User: The target is a flavin reductase family protein from Chromatiales.

Target sequence: MIPDPTAMRQALGCFATGVTVVTARDASQQPVAMTVSSFTGVSLEPPLVLWCAQRGVAPIADFLAAQSFAIHVLHAGQQDLAMHFARDVADKFSGVDWQAGAEDLPLLKGCAACFQCRSERHVDGGDHVVLFGRVVALDHHDVEPLVFHRGQLGGFAG

Starting binder sequence: FDFEKVDEKFHSDLMSEMAYFHLLRLKKKGDYKRIDRIIKRLMKYNGDNAYFLSYLADFEDVLTEESRKKLRELLAAN

Expert: Every structure and effect here is computed, from comparisons of predicted interfaces, and none is measured.

User: Is any binding penalty predicted from the binder mutation Asp31→Glu?

Expert: None, and no bonus either. This loop position makes no lasting contact with the target as either residue, so lengthening the acid probably matters little. The starting design remains the running best.

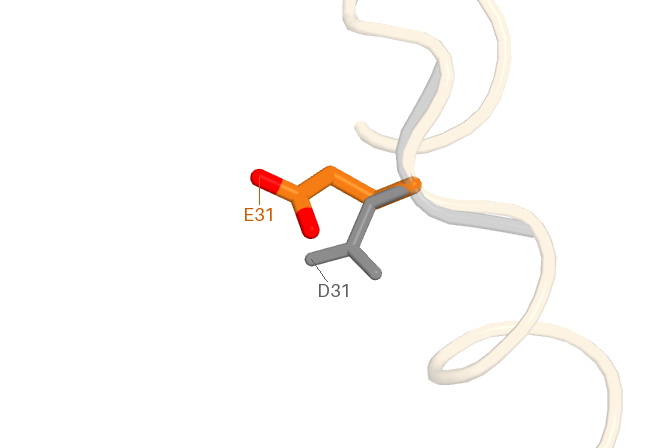
Asp31→Glu has no target residue near enough to draw; close-ups show the old side chain in gray, the new in orange and target residues in blue. In every panel, a dashed line is a polar contact in that particular model; the text goes by what most predictions agree on, which may be fewer bonds.

User: In what direction, if any, would Asp58→Asn move predicted binding?

Expert: Downward. Asp58, in the binder's third helix, hydrogen bonds to the target's Thr6 and forms a salt bridge with its Arg9. Asparagine has a similar shape and keeps the Thr6 bond, but it is neutral and loses the salt bridge. That suggests the charge matters, so the aspartate stays.

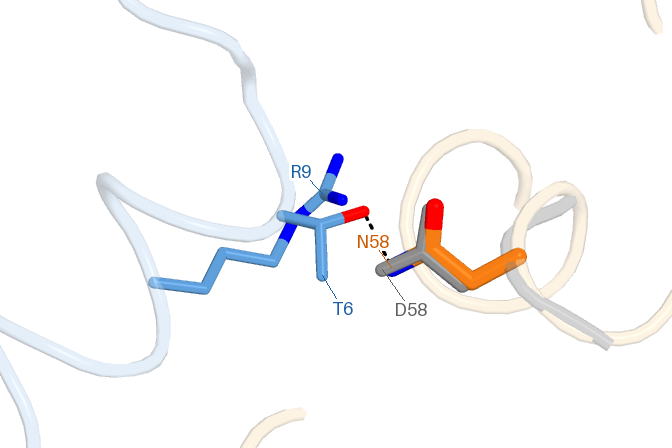
Asp58→Asn, with target residues Thr6 and Arg9.

User: Does the variant with Glu17→Gln and Tyr51→Asp bind less well than the running best in the model?

Expert: Yes, less well. In the first helix, Gln17 rests against the target's Phe148 just as the glutamate does. In the third, Tyr51 lies against the target's Gln54, Asp127 and His128, whereas aspartate loses His128 and brings a negative charge near Asp127. Losing the ring is a plausible cause, though the pairing prevents firm blame. Neither mutation is kept.

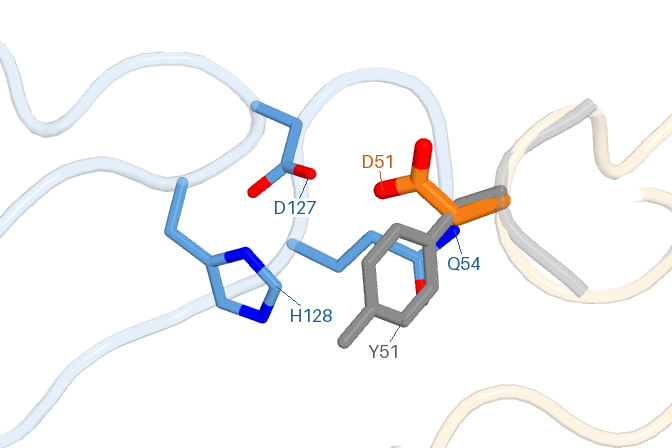
Tyr51→Asp, with target residues Gln54, Asp127 and His128.

User: Would Lys9→Leu carry a predicted penalty?

Expert: No, nor a bonus. Lys9, in the loop before the first helix, makes a backbone hydrogen bond with the target's Asp88, which leucine only grazes. The binder's His11 also loses its backbone bond to target Ala86, while its Ser54 gains one to target Arg9. These shifts may offset each other, and the lysine stays.

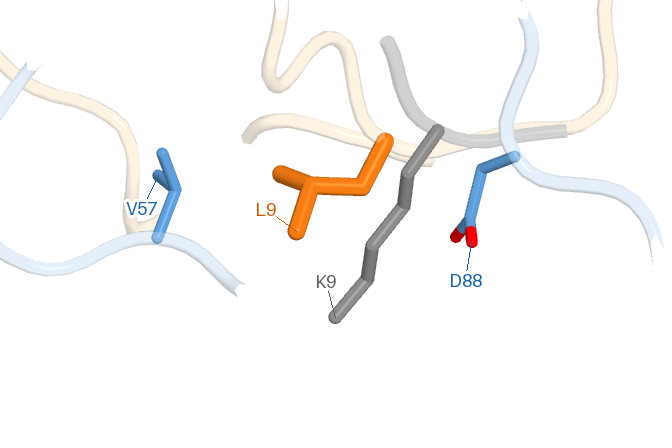
Lys9→Leu, with target residues Val57 and Asp88.

User: Which way, if any, would Asp13→Asn with Tyr55→Leu move computed binding?

Expert: Downward. Asn13, in the first helix, preserves the hydrogen bond to the target's His128 but no longer nestles against it. Leu55, in the third helix, still meets target Arg9, as the tyrosine does. The binder's loop also loses its backbone bonds to target Ala86 and Asp88. Either mutation could be responsible, and both are dropped.

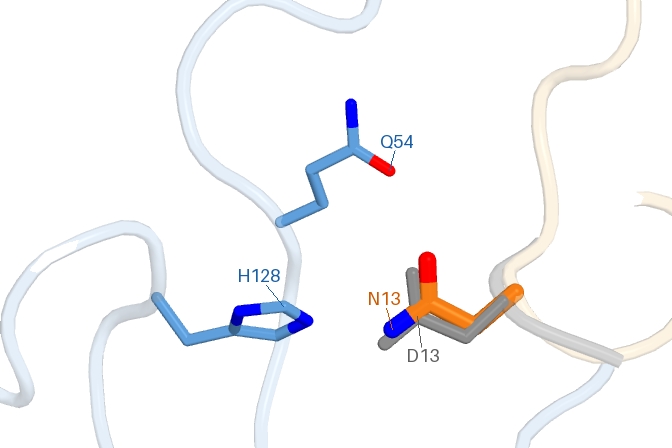
Asp13→Asn, with target residues Gln54 and His128.

User: Is the Leu14→Glu and Tyr55→Ile variant expected to bind less well than the running best?

Expert: Yes, less well. Leu14, in the first helix, sits against the target's nonpolar Val19 and Phe148. Glutamate gives up Val19, reaches Val36 and hydrogen bonds to Ser37, while the preceding binder loop rearranges its bonds. Placing a charge among nonpolar groups may cost more than the new bonds repay. However, Ile55 also removes a ring beside target Arg9, despite staying in contact, so the cause is uncertain. Neither carries forward.

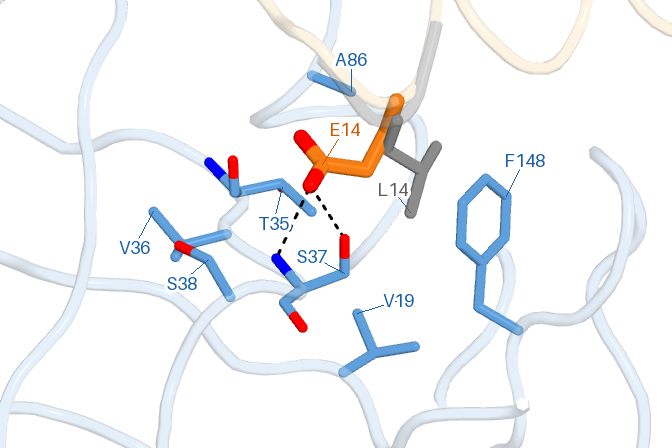
Leu14→Glu, with target residues including Val19, Val36, Ser37 and Phe148.

User: Does the model show any penalty from Phe1→Lys with Leu14→Ile?

Expert: None, and no bonus either. At the binder's tip, lysine keeps the phenylalanine's contact with target Met83 but loses Arg87. Ile14 retains the target's Val19 and Phe148 and adds Ser37, which is consistent with that site accepting another hydrophobic side chain. The running best is unchanged.

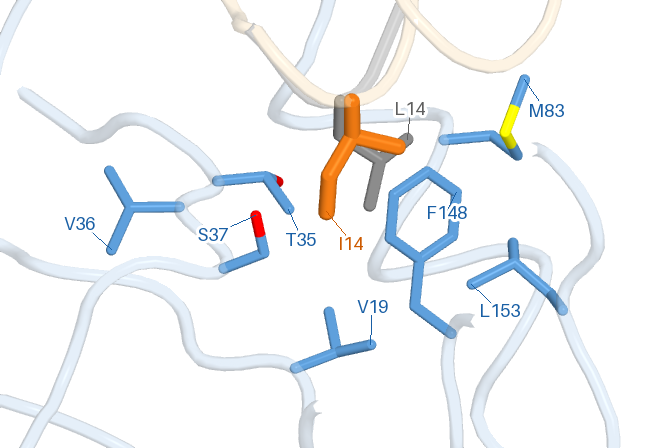
Leu14→Ile, with target residues including Val19, Ser37 and Phe148.

User: In what direction, if any, would Ser54→Glu move predicted binding?

Expert: No direction; it stays put. The binder's Ser54, in the third helix, only brushes the target's Arg9. With glutamate there, the backbone hydrogen bonds to that arginine, but the new acid forms no salt bridge, which may be why nothing is gained. Serine remains.

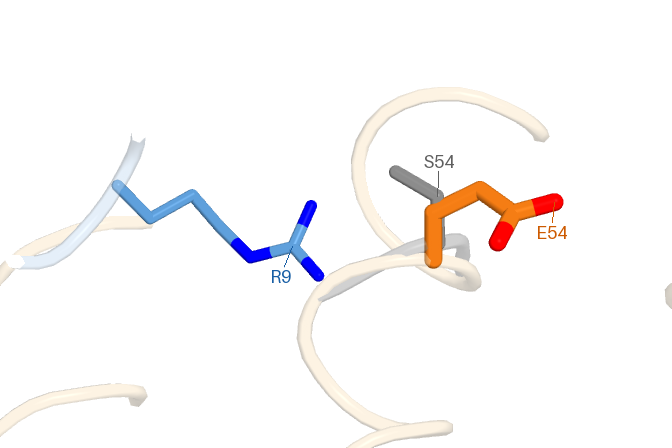
Ser54→Glu, with target residue Arg9.

User: Does the Tyr55→Glu variant bind less well than the running best, as modelled?

Expert: Yes, less well, so it is set aside. Both residues touch the target's Arg9, and glutamate makes no salt bridge despite its opposite charge. The contacts alone don't explain the decline. An aromatic ring can offer arginine a broad face to lie against, and that may be what is missing.

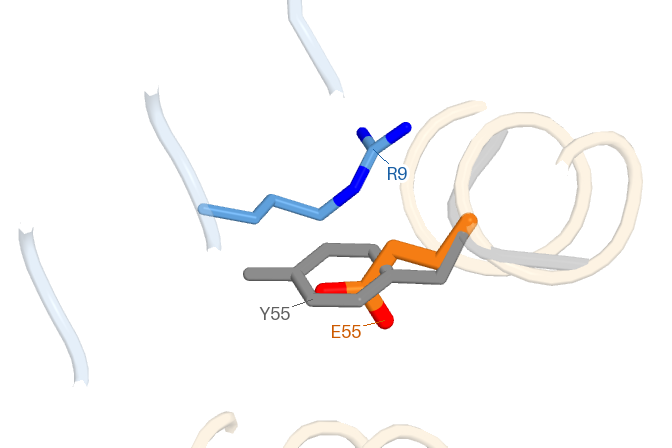
Tyr55→Glu, with target residue Arg9.

User: Is any penalty expected from Asp13→Gln with Tyr51→Glu?

Expert: Yes, a penalty. Gln13 still hydrogen bonds to the target's His128 but fits less closely against it. Glu51 retains only target Gln54 among the tyrosine's close partners and puts a like charge near Asp127. Both mutations loosen contact with His128, so either or both may contribute, and neither is adopted.

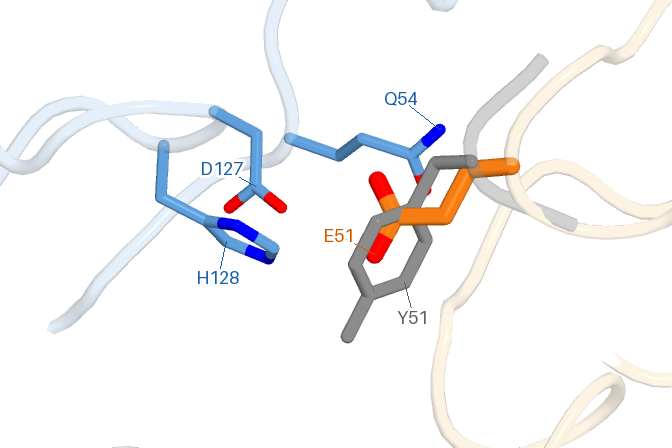
Tyr51→Glu, with target residues Gln54, Asp127 and His128.

User: Where, if anywhere, would Asp13→Ser with Tyr55→Gln take predicted binding?

Expert: Downward. Serine, perhaps too short, loses the hydrogen bond to the target's His128, and the binder's Leu14 slips off target Val19. Gln55 stays against target Arg9, without a ring. Since replacing Tyr55 alone already lowers the prediction, the serine's share is unclear. The pair is discarded.

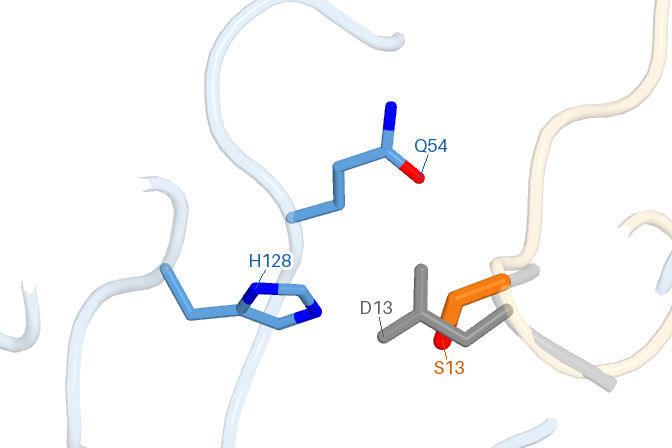
Asp13→Ser, with target residues Gln54 and His128.

User: Is the Met18→Leu and Phe21→Leu variant predicted to bind less well than the running best?

Expert: Yes, far less well. Both positions lie in the first helix, where Met18 contacts the target's Met83, Phe148 and Gly151, and Phe21 covers its Gly13, Arg150 and Gly151. With the leucines, the model cannot place the binder reliably, so their contacts are unknown. Branched leucine may lack methionine's flexible reach, phenylalanine's flat surface, or both. The original residues stay.

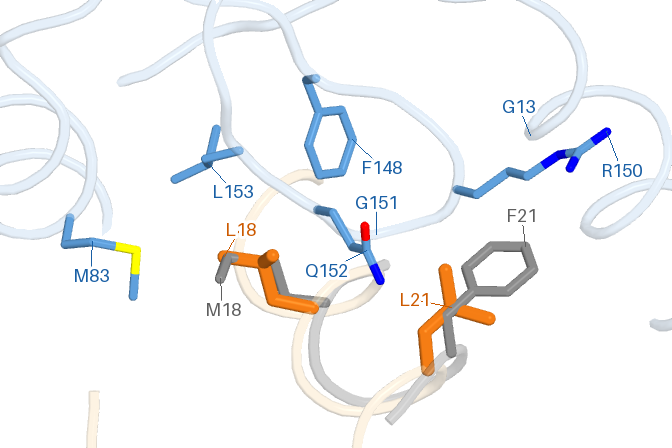
Met18→Leu and Phe21→Leu, with target residues including Gly13, Met83, Phe148, Arg150 and Gly151.

User: Is there any computed penalty from Glu8→Thr with Phe21→Tyr?

Expert: None; it's a bonus. In the loop, Thr8 gives up the glutamate's salt bridge with target Arg87 and its contact with Val89, touching Asp88 instead. Tyr21 keeps a ring against the target's Arg150 and Gly151 but leaves Gly13. The binder's His11 also gains a hydrogen bond to the backbone of target Ala58. These trades don't clearly explain the gain, and neither mutation can take sole credit. Both carry forward in the new running best.

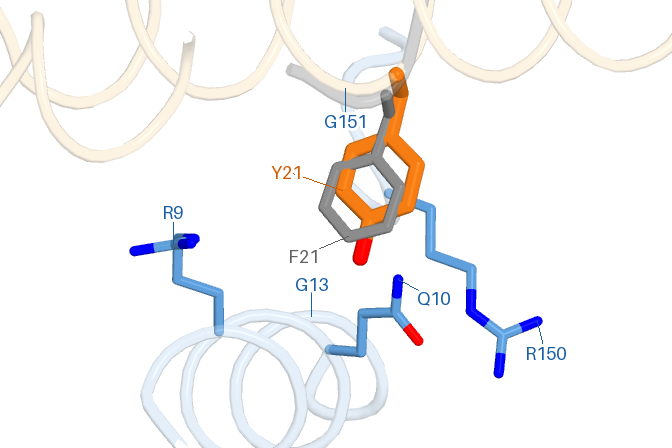
Phe21→Tyr, with target residues Arg9, Gln10, Gly13, Arg150 and Gly151.

User: In what direction, if any, would Tyr51→Lys move modelled binding?

Expert: Downward, even though lysine still meets the target's Gln54, Asp127 and His128 and adds a salt bridge with Asp127. Variants with either charge here fare worse, so repulsion cannot be the whole story. The site seems to prefer tyrosine's broad, rigid ring, which is retained.

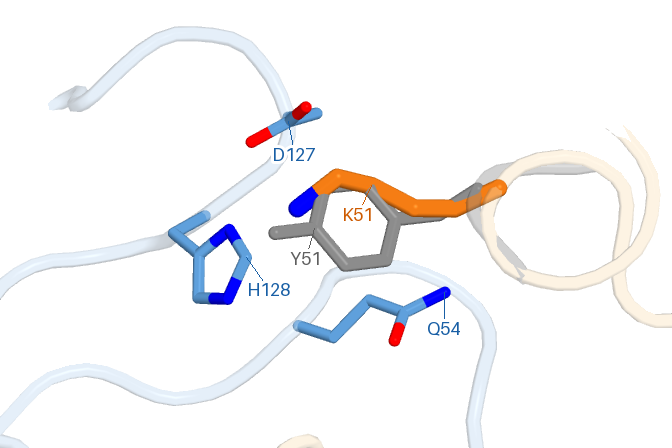
Tyr51→Lys, with target residues Gln54, Asp127 and His128.

User: Would the Ser54→Thr variant bind less well than the running best in the predictions?

Expert: No, about as well. Like glutamate, threonine at this binder position makes a backbone hydrogen bond to the target's Arg9, where serine has only a glancing contact. The side chain seems to matter little, and serine stays.

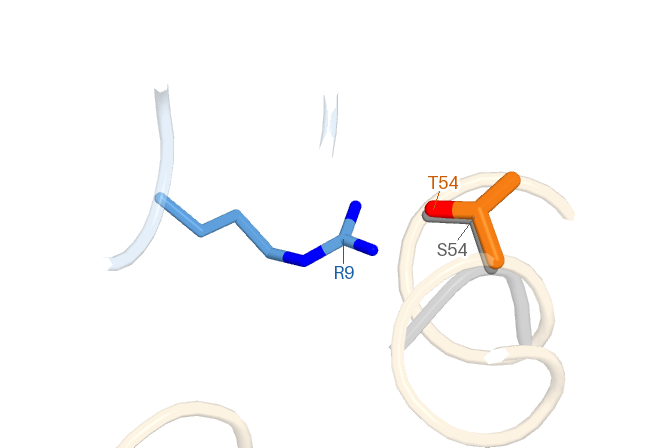
Ser54→Thr, with target residue Arg9.

User: Is any binding penalty predicted from His11→Glu?

Expert: None; it's a bonus. In the binder's loop, His11 touches the target's Val57, Ala58, Pro59 and Asp88 and hydrogen bonds to Lys92. Glutamate lets go of Val57 and Ala58, adds Arg87, keeps the backbone bond to Ala86 and forms a salt bridge with Lys92. The binder's Lys9 also gains contact with target Asp88. The salt bridge and the resettled loop probably outweigh having Asp88's like charge nearby. This becomes the running best.

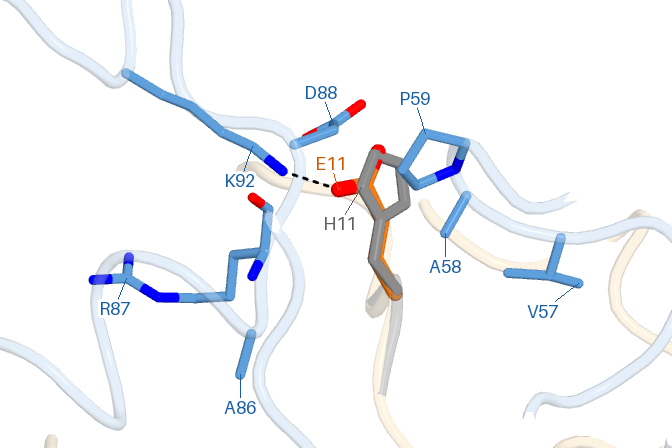
His11→Glu, with target residues including Pro59, Ala86, Arg87, Asp88 and Lys92.

User: Which way, if any, would Phe10→Pro move expected binding?

Expert: Sharply downward. The binder's Phe10 only skims the target's Val57, Ala86 and Arg87, and proline still skims the last two. However, the neighboring Lys9 loses some of its bonding and close contact with target Asp88. Proline restricts the backbone and has no amide hydrogen, so it may distort the loop that presents these contacts. Phenylalanine stays.

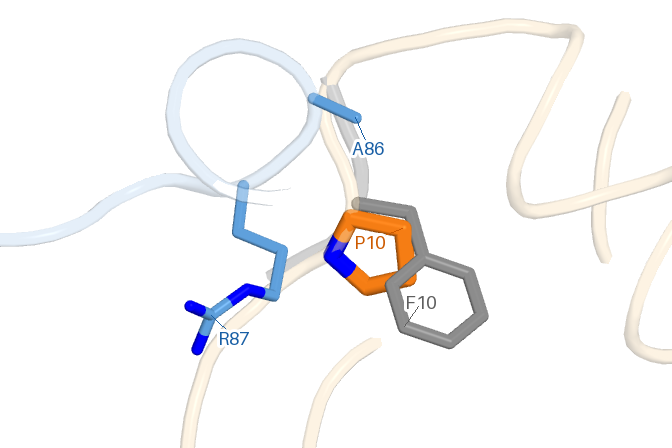
Phe10→Pro, with target residues Ala86 and Arg87.

User: Which design is best overall?

Expert: The one carrying Glu8→Thr, His11→Glu and Phe21→Tyr. It is predicted to bind far better than the starting design, with a confidently modelled interface.

Final binder sequence: FDFEKVDTKFESDLMSEMAYYHLLRLKKKGDYKRIDRIIKRLMKYNGDNAYFLSYLADFEDVLTEESRKKLRELLAAN

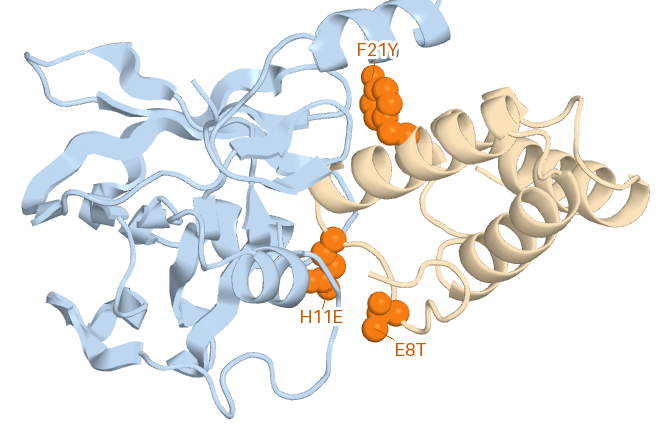
The final complex, with the target in pale blue, the binder in pale orange and the side chains that differ from the start as orange spheres.

User: What does this target want from a binder?

Expert: The predictions favor a loop that makes backbone bonds to the target's Ala86 and Asp88, with glutamate at binder position 11 pairing with target Lys92. Thr8 and Tyr21 are supported only as a pair.

In the first helix, they favor hydrophobic Leu14 and Met18 against the target's Phe148, an aromatic ring at 21 over its Arg150 and Gly151, and probably Asp13 beside its His128, though these positions change only in paired variants.

In the third helix, they favor Tyr51 against the target's Gln54, Asp127 and His128, with Tyr55 and a negatively charged Asp58 at its Arg9. Binder positions 31 and 54 tolerate the substitutions tried.

The predictions argue against proline at 10, leucines at both 18 and 21, neutralizing Asp58, and trading Tyr51 or Tyr55 for a charged residue, even when the target offers an opposite charge nearby.